# A minibinder against a Corynebacterium MarR family protein

The starting design is a 64-residue minibinder that rests its second and third helices on a mostly helical surface of a MarR family protein from Corynebacterium. All structures here are computed, and every verdict on binding comes from a predicted interface score, not a measurement.

Target: MQDVPWLSDEEQRLWRSILNAKRAVDRSIDLQLQDSLDISTADFSVLVVLSEAEDNVVRMRTLCESLEWDRSRMSHQITRMERRGLVTKERCACDNRGIDVTLTEHGRTVIEKAAPNHVKLVRHVLFDVLGENIDYQGISAVLDKIAETANATVTDSVDGQAE

Starting binder: MSLFDRLSDEEIVERVFAKFGGSNQPFLYLAMYLRELADEQGGSEAEYRRALKVLRREWQRRRQ

Computed backbone of the complex, before any changes:
Amino acid sequence: MQDVPWLSDEEQRLWRSILNAKRAVDRSIDLQLQDSLDISTADFSVLVVLSEAEDNVVRMRTLCESLEWDRSRMSHQITRMERRGLVTKERCACDNRGIDVTLTEHGRTVIEKAAPNHVKLVRHVLFDVLGENIDYQGISAVLDKIAETANATVTDSVDGQAE
Amino acid sequence: MSLFDRLSDEEIVERVFAKFGGSNQPFLYLAMYLRELADEQGGSEAEYRRALKVLRREWQRRRQ
Repeated sequence: MQDVPWLSDEEQRLWRSILNAKRAVDRSIDLQLQDSLDISTADFSVLVVLSEAEDNVVRMRTLCESLEWDRSRMSHQITRMERRGLVTKERCACDNRGIDVTLTEHGRTVIEKAAPNHVKLVRHVLFDVLGENIDYQGISAVLDKIAETANATVTDSVDGQAE
Repeated sequence: MSLFDRLSDEEIVERVFAKFGGSNQPFLYLAMYLRELADEQGGSEAEYRRALKVLRREWQRRRQ
């Protein structure tokens, strides 16, 4: 039987704290968006990408890449948002198979109203609780290294298949 | 006379970036400030949207 590199008590507490914090923050954001504007976090994420795009138009494929969603999930999301008047979808004029997603005036109104409240919530739940002596750069560096390591694990798995 | 009468859209956008010290800000934060500036200066919706297009283009250029 292989030796398991068990986490220490302190390591286990940190791991659980990371998971719990993410879950609680996500839930808080979701409740605020639902209560104030009747949209989900998924709706908000799509609206942000569209708001950043030239002419507020983005190819469906680019949305999938930006949000790291598969095409089925994105297609269902866009259909729901179109029914609610937040976006429209049209076949791309320059590419017979491409789909363009466009922010509507209603969608623009929604994202503009959501943004101030979103910022206030993030400050309240994350930055107000951190106190005065927080090493933002150090925390960011640790989180960036974790992401880099995890991404490298995915890359190694893909490259290992190339026999 | 509002800033939108005195300054080009490019000059207004430069003031928006200068407020936050650089290109690391999310687009929506910059857009919120531009909206606040337009409201404060009595700028029209058309003037805001014209400057917003320039802001978006410059934001995209800087995030490379």

On binder helix 2, Leu28, Tyr29 and Met32 cover a nonpolar patch formed by target Val48, Ile111, Ala115, Pro116 and Val119, while Arg35 pairs with target Glu112. On helix 3, Arg49 pairs with target Glu105. Binder Phe27, Arg56, Trp59 and Gln60 gather around target Glu52, where a helix runs into a loop.

Each round alters the baseline, the best design so far. Residues belong to the binder unless marked as the target's.

## The two binding helices

Round 1 applies p.Met32Ile/p.Leu52His, and predicted affinity decreases. Met32 lies against target Ala115, Pro116 and Val119, whereas Leu52 only grazes target Arg108. Branched isoleucine may fit less readily than flexible methionine, but the variant has no reliable pose to inspect.

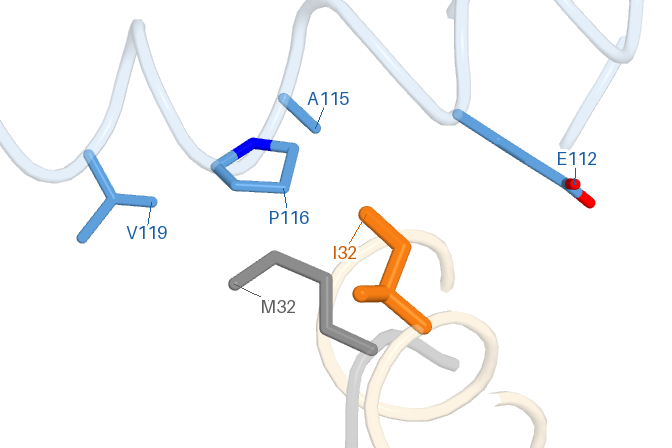
p.Met32Ile, with the old side chain gray, the new one orange, and target Glu112, Ala115, Pro116 and Val119 blue. In every panel, a dashed line is a polar contact in that particular model; the description keeps to bonds found in a majority of the models.

Round 2, p.Phe27Trp/p.Arg49Gly, ranks far lower. Its placement is uncertain. A larger ring may crowd target Ser51 and Glu52, while glycine cannot keep the salt bridge to target Glu105 and could loosen helix 3.

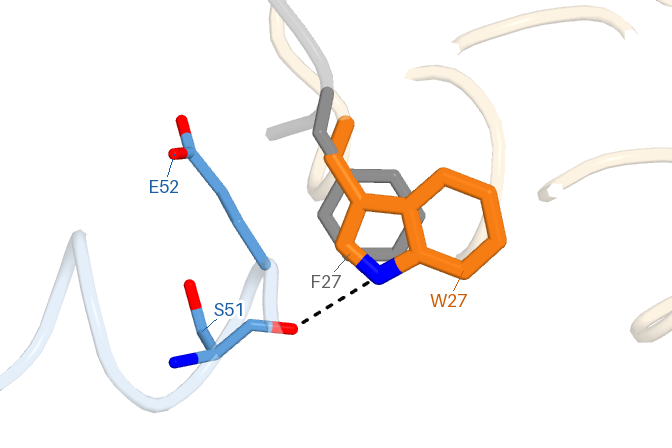
p.Phe27Trp beside target Ser51 and Glu52.

In round 3, p.Met32Arg/p.Arg35Trp is predicted to be severely damaging. No dependable complex emerges. Plausibly, it is costly to put a charge on the nonpolar patch while removing the charge that complements target Glu112.

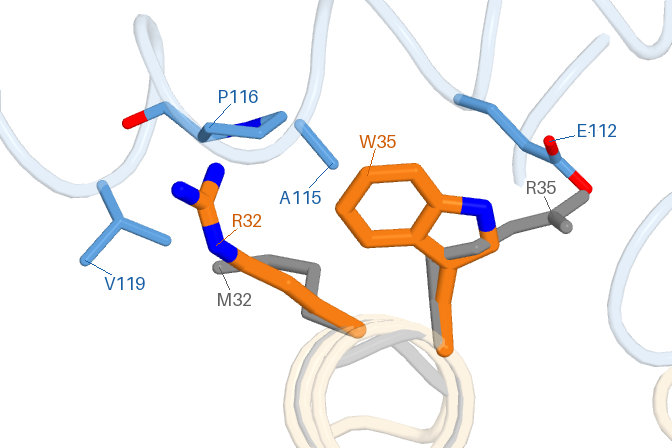
p.Met32Arg/p.Arg35Trp overlaid on the baseline pose, with target Glu112, Ala115, Pro116 and Val119.

Round 4 introduces p.Glu36Gln/p.Gln60His, which ranks higher and becomes the baseline. His60 keeps glutamine's hydrogen bond to the backbone of target Glu52, and position 36 has no lasting contact before or after. The contacts do not explain the gain.

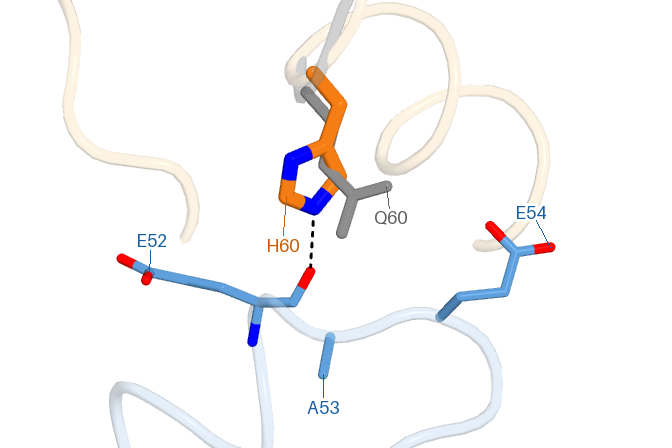
p.Gln60His near target Glu52, Ala53 and Glu54.

## Helix 2 and the nonpolar patch

With p.Ala31Gln/p.Met32Ala/p.Asp39Asn in round 5, predicted affinity is about unchanged, and the baseline stays. Gln31 adds a hydrogen bond to target Glu112, Ala32 keeps target Pro116 but loses Ala115, and position 39 remains off the interface. Nearby, Leu28 trades target Val48 for Phe44, Tyr29 hydrogen-bonds to target His118, and Tyr48 meets target Glu112. Gains and losses may cancel.

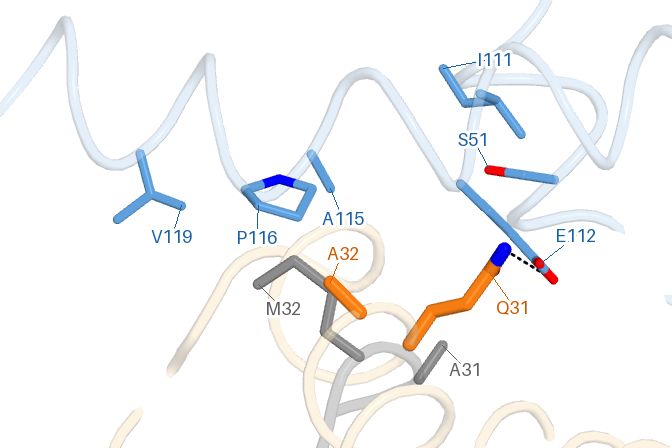
p.Ala31Gln/p.Met32Ala with target Glu112, Ala115 and Pro116.

Round 6 tests p.Leu28Tyr/p.Val54Ala, which is inferior by the score. Leu28 touches target Val48 and Ile111; tyrosine gives up Ile111 but adds target Phe44, Ala115 and His118. Position 54 makes no persistent contact either way. The broader footprint does not explain the decline, and either replacement could be responsible.

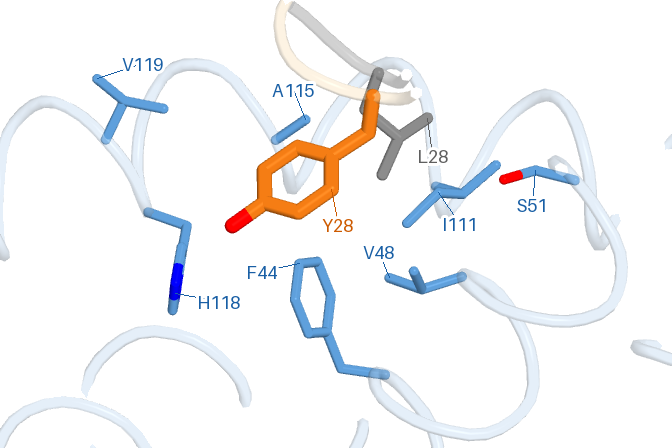
p.Leu28Tyr among target Phe44, Val48, Ile111, Ala115 and His118.

Round 7 brings p.Tyr29Met/p.Met32Tyr/p.Arg49Leu. Predicted affinity increases, and all three carry forward. Met29 loses touch with target Val119, and Tyr32 rests on target Pro116. Leu49 gives up the salt bridge to target Glu105 but lies against target Arg108 without a competing positive charge. Glu45 now pairs with that arginine, and Tyr48 meets target Glu112. Reduced repulsion may help, although Arg35 approaches target Arg108 as Arg56 leaves it, and no single replacement can be credited.

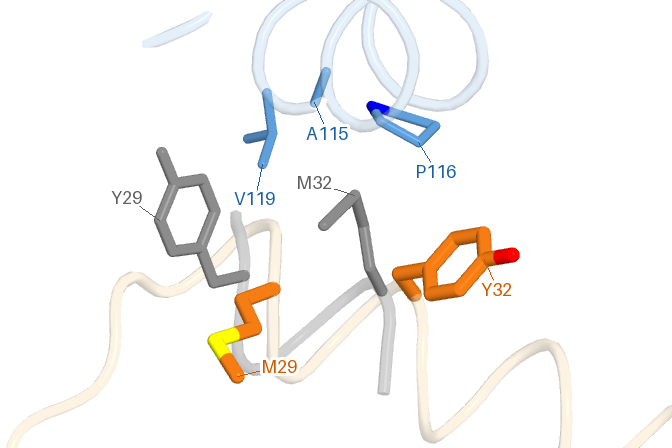
p.Tyr29Met/p.Met32Tyr facing target Ala115, Pro116 and Val119.

In round 8, p.Leu28Tyr/p.Met29Tyr is superior by the score and becomes the baseline. Tyr28 retains leucine's contacts with target Val48, Ile111 and Ala115, adds Phe44 and Ala114, and hydrogen-bonds to target His118. The restored Tyr29 bonds to the same histidine and lies against it and target Ala115 and Val119. Tyr32 also reaches target Ala115, and His60 settles against target Glu52.

Tyrosine seems suited to this site, offering a ring to the nonpolar surface and a hydroxyl to the histidine. Tyr28 lacks both the hydrogen bond and the contact with target Ile111 in round 6, so its value may depend on its neighbours.

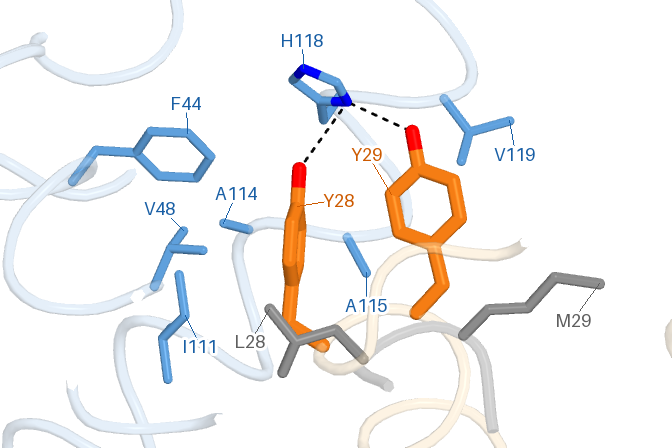
p.Leu28Tyr/p.Met29Tyr with target Phe44, Val48, Ile111, His118 and Val119.

## The patch and its polar borders

Round 9, p.Trp59Arg/p.His60Arg, ranks lower. Arg59 forms a salt bridge with target Glu52 and Arg60 preserves the backbone hydrogen bond, but neither reproduces the rings' packing against that glutamate. An exposed charge pair may be worth less than a close fit.

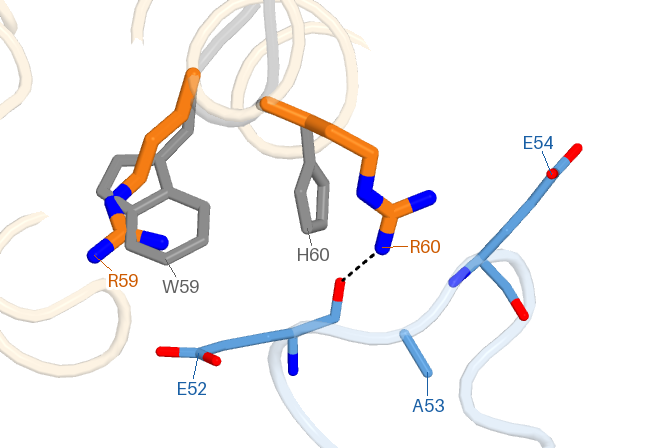
p.Trp59Arg/p.His60Arg around target Glu52, Ala53 and Glu54.

For p.Phe27Leu/p.Leu49Asn in round 10, predicted affinity decreases. Leu27 keeps target Glu52 but loses Ser51, and Asn49 exchanges packing against target Arg108 for a hydrogen bond. Both reduce nonpolar coverage, which the new bond apparently cannot offset.

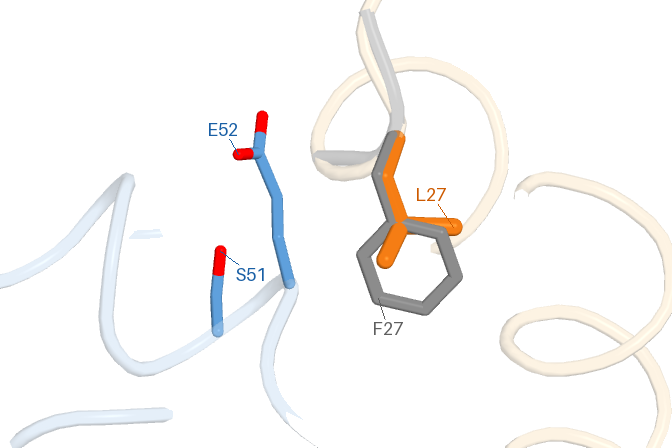
p.Phe27Leu next to target Ser51 and Glu52.

Round 11 combines p.Tyr28Pro/p.Tyr32Ala and is far inferior by the score. Pro28 retains only target Val48, Ala32 only target Pro116, and Tyr29, Arg56 and His60 each lose some packing. Besides shrinking the interface, proline may distort helix 2 because it cannot donate a backbone hydrogen bond.

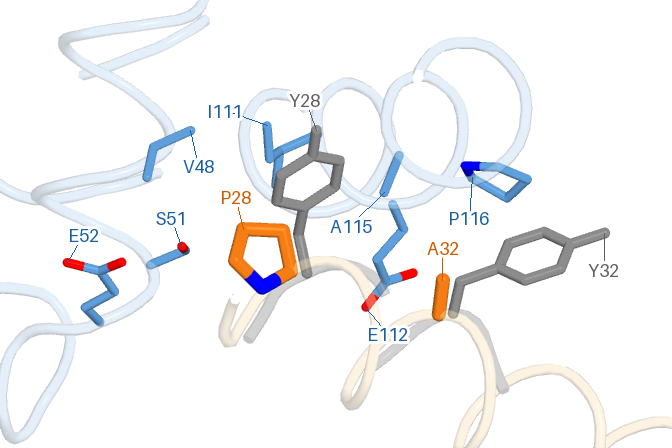
p.Tyr28Pro/p.Tyr32Ala with target Val48, Ile111, Ala115 and Pro116.

In round 12, p.Phe27Leu/p.Arg56Met is predicted to be damaging. Both new side chains touch only target Glu52. Methionine cannot make arginine's hydrogen bonds to the backbone of target Ser51 and Ala53, which probably help secure this edge. Tyr29 and His60 also lose packing.

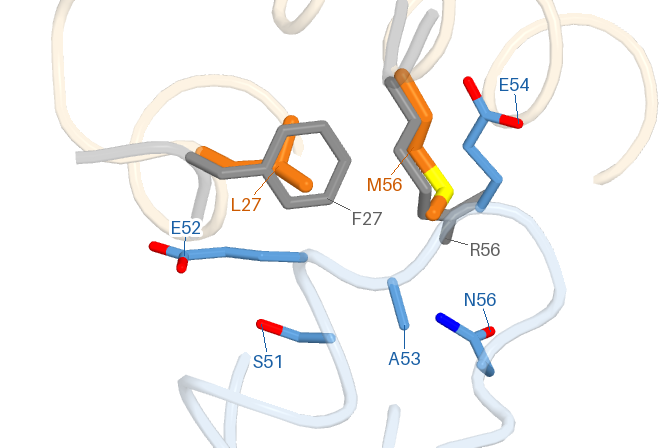
p.Phe27Leu/p.Arg56Met along target Ser51, Glu52 and Ala53.

Round 13 applies p.Arg35Lys/p.Arg56Pro/p.His60Arg, and predicted affinity decreases sharply. The binder cannot be placed with confidence. Proline is a likely contributor, since it removes the side chain bonded to the target backbone and may bend helix 3, but its effect is not isolated.

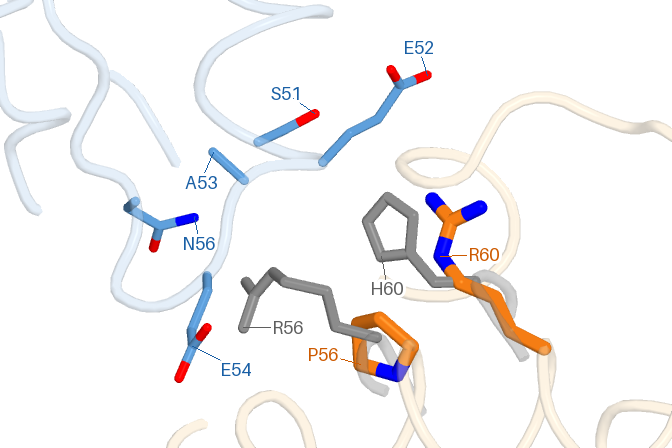
p.Arg56Pro/p.His60Arg overlaid on the baseline pose, near target Ser51, Glu52 and Ala53.

Round 14, p.Tyr28Met/p.Tyr32Ala/p.Leu49Asp, ranks far lower. Met28 covers much of the patch but loses target Val48 and the hydrogen bond to target His118, while Ala32 scarcely reaches the surface. Asp49 forms a salt bridge with target Arg108, which does not rescue the combination.

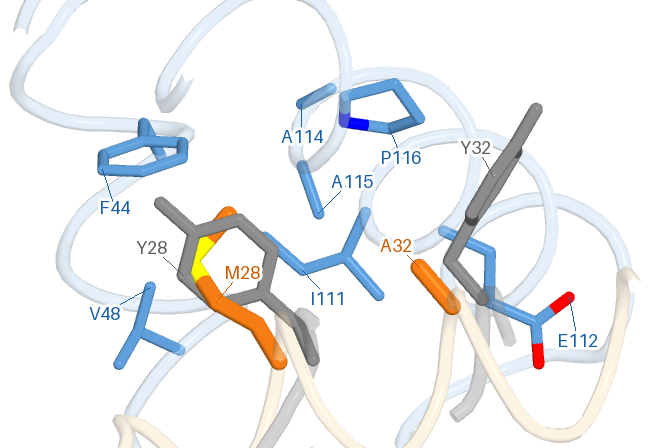
p.Tyr28Met/p.Tyr32Ala opposite target Phe44, Val48, Ile111, Ala114, Ala115 and Pro116.

In round 15, p.Tyr29Arg/p.Glu45Lys is inferior by the score. Arg29 still hydrogen-bonds to target His118 but no longer lies against it. Lys45 converts a like-charge approach to target Glu105 into a salt bridge. The lost ring may outweigh that pairing, or lysine may be unwelcome near target Arg108.

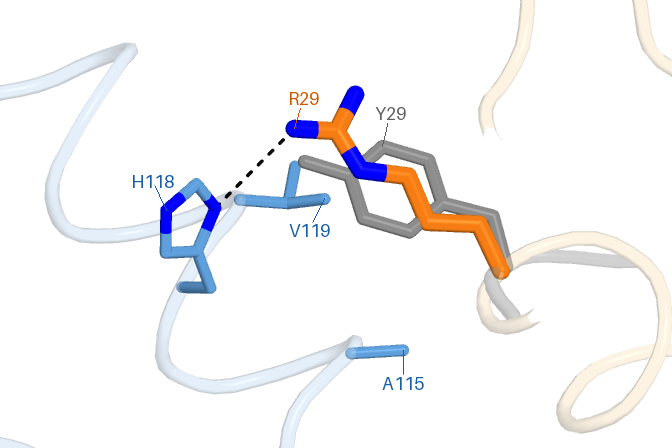
p.Tyr29Arg beside target Ala115, His118 and Val119.

Round 16 tests p.Tyr28Met/p.Tyr32Ala alone, and predicted affinity decreases. Met28 touches target His118 without a hydrogen bond and loses target Val48 and Ala114; Ala32 meets only target Pro116. The decline is milder than in rounds 11 and 14, each a single residue away. In this background, then, methionine outranks proline at 28, and leucine outranks aspartate at 49 despite the latter's salt bridge.

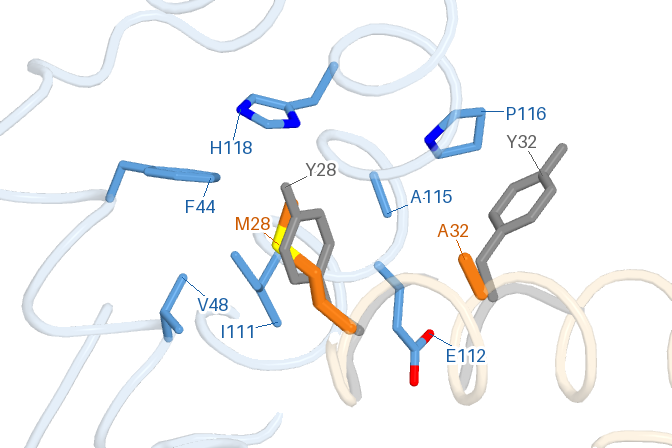
p.Tyr28Met/p.Tyr32Ala with target Phe44, Ile111, Ala115, Pro116 and His118.

## Around target Glu112 and its neighbours

Round 17 introduces p.Arg35Pro/p.Leu52Val, predicted to be strongly damaging. The salt bridge to target Glu112 disappears, position 52 loses its faint contacts with target Arg108 and Glu112, and the binder shifts on the target. Both the missing charge and a proline within helix 2 could contribute.

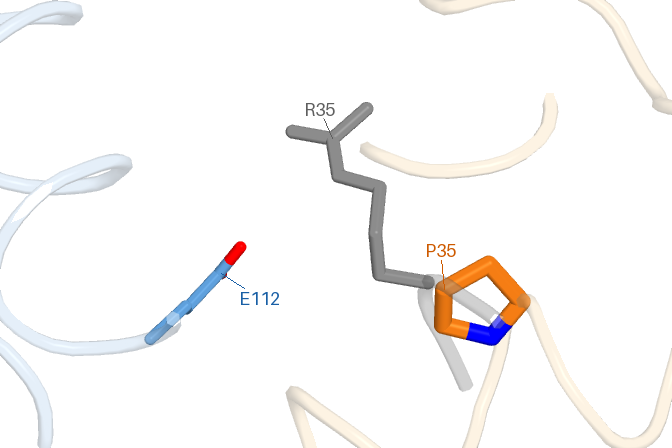
p.Arg35Pro facing target Glu112.

In round 18, p.Tyr48Lys/p.Lys53Arg/p.Arg56Ile ranks far lower. The modelled arrangement is unreliable. In the baseline, Tyr48 both presses against and hydrogen-bonds to target Glu112, Arg56 holds the target backbone, and Lys53 has no stable contact. Removing two hydrogen-bonding anchors together is a plausible cause.

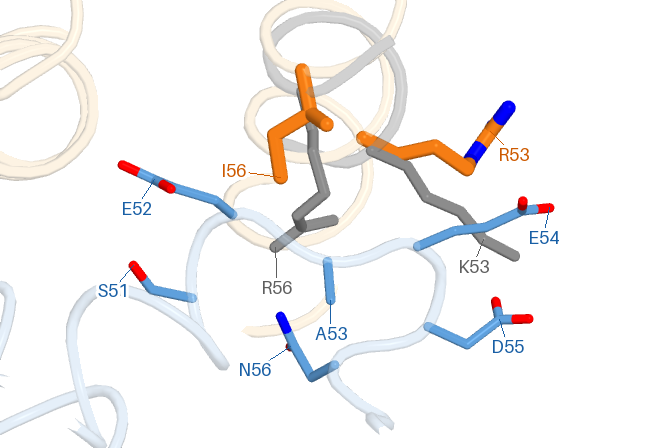
p.Lys53Arg/p.Arg56Ile overlaid on the baseline pose, beside target Ser51 through Asn56.

Round 19 restores two starting residues with p.Tyr28Leu/p.Tyr32Met, and predicted affinity decreases greatly. Met32 keeps target Ala115 and Pro116, but Leu28 reaches only target Val48 and Ile111. Tyr29, though unchanged, loses target Ala115 and His118, so both hydrogen bonds to the histidine vanish. This suggests that the tyrosines position one another.

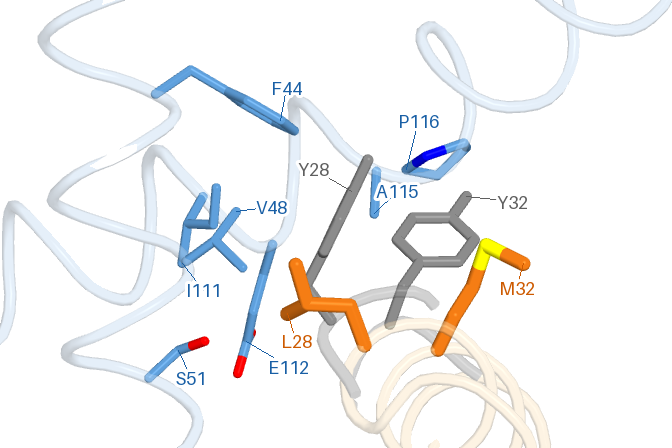
p.Tyr28Leu/p.Tyr32Met among target Phe44, Val48, Ile111, Ala115 and Pro116.

## The whole interface

The round 8 design is the best overall, ranking far above the start with a confidently predicted interface. It carries p.Leu28Tyr/p.Met32Tyr/p.Glu36Gln/p.Arg49Leu/p.Gln60His.

Final binder: MSLFDRLSDEEIVERVFAKFGGSNQPFYYLAYYLRQLADEQGGSEAEYLRALKVLRREWHRRRQ

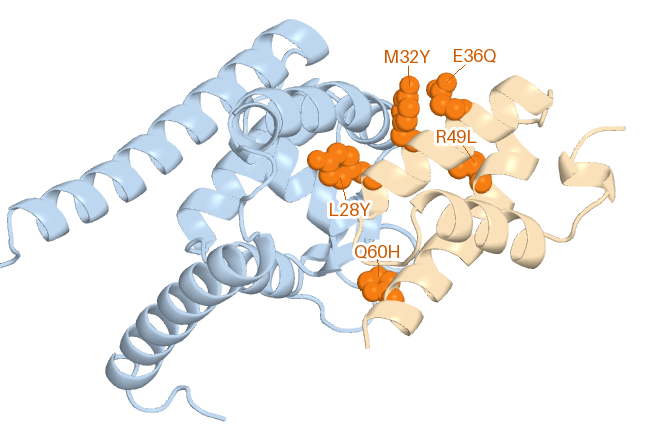
The final complex, with the target pale blue, the binder pale orange and side chains that differ from the start as orange spheres.

The predictions favor tyrosines together at binder positions 28, 29 and 32, covering the nonpolar patch, with the first two hydrogen-bonded to target His118. Around target Glu52, they favor rings at 27, 59 and 60, plus Arg56 to reach the neighbouring backbone. Arg35 and Tyr48 complement target Glu112, and an uncharged leucine at 49 suits the flank of target Arg108. Because replacements come in groups, most of these preferences describe combinations.

The predictions disfavor proline in either binding helix, smaller side chains in place of the tyrosine cluster, and loss of the hydrogen-bonding anchors. They also argue against trading close packing for a new salt bridge, a trade that accompanies lower rankings at both 49 and 59.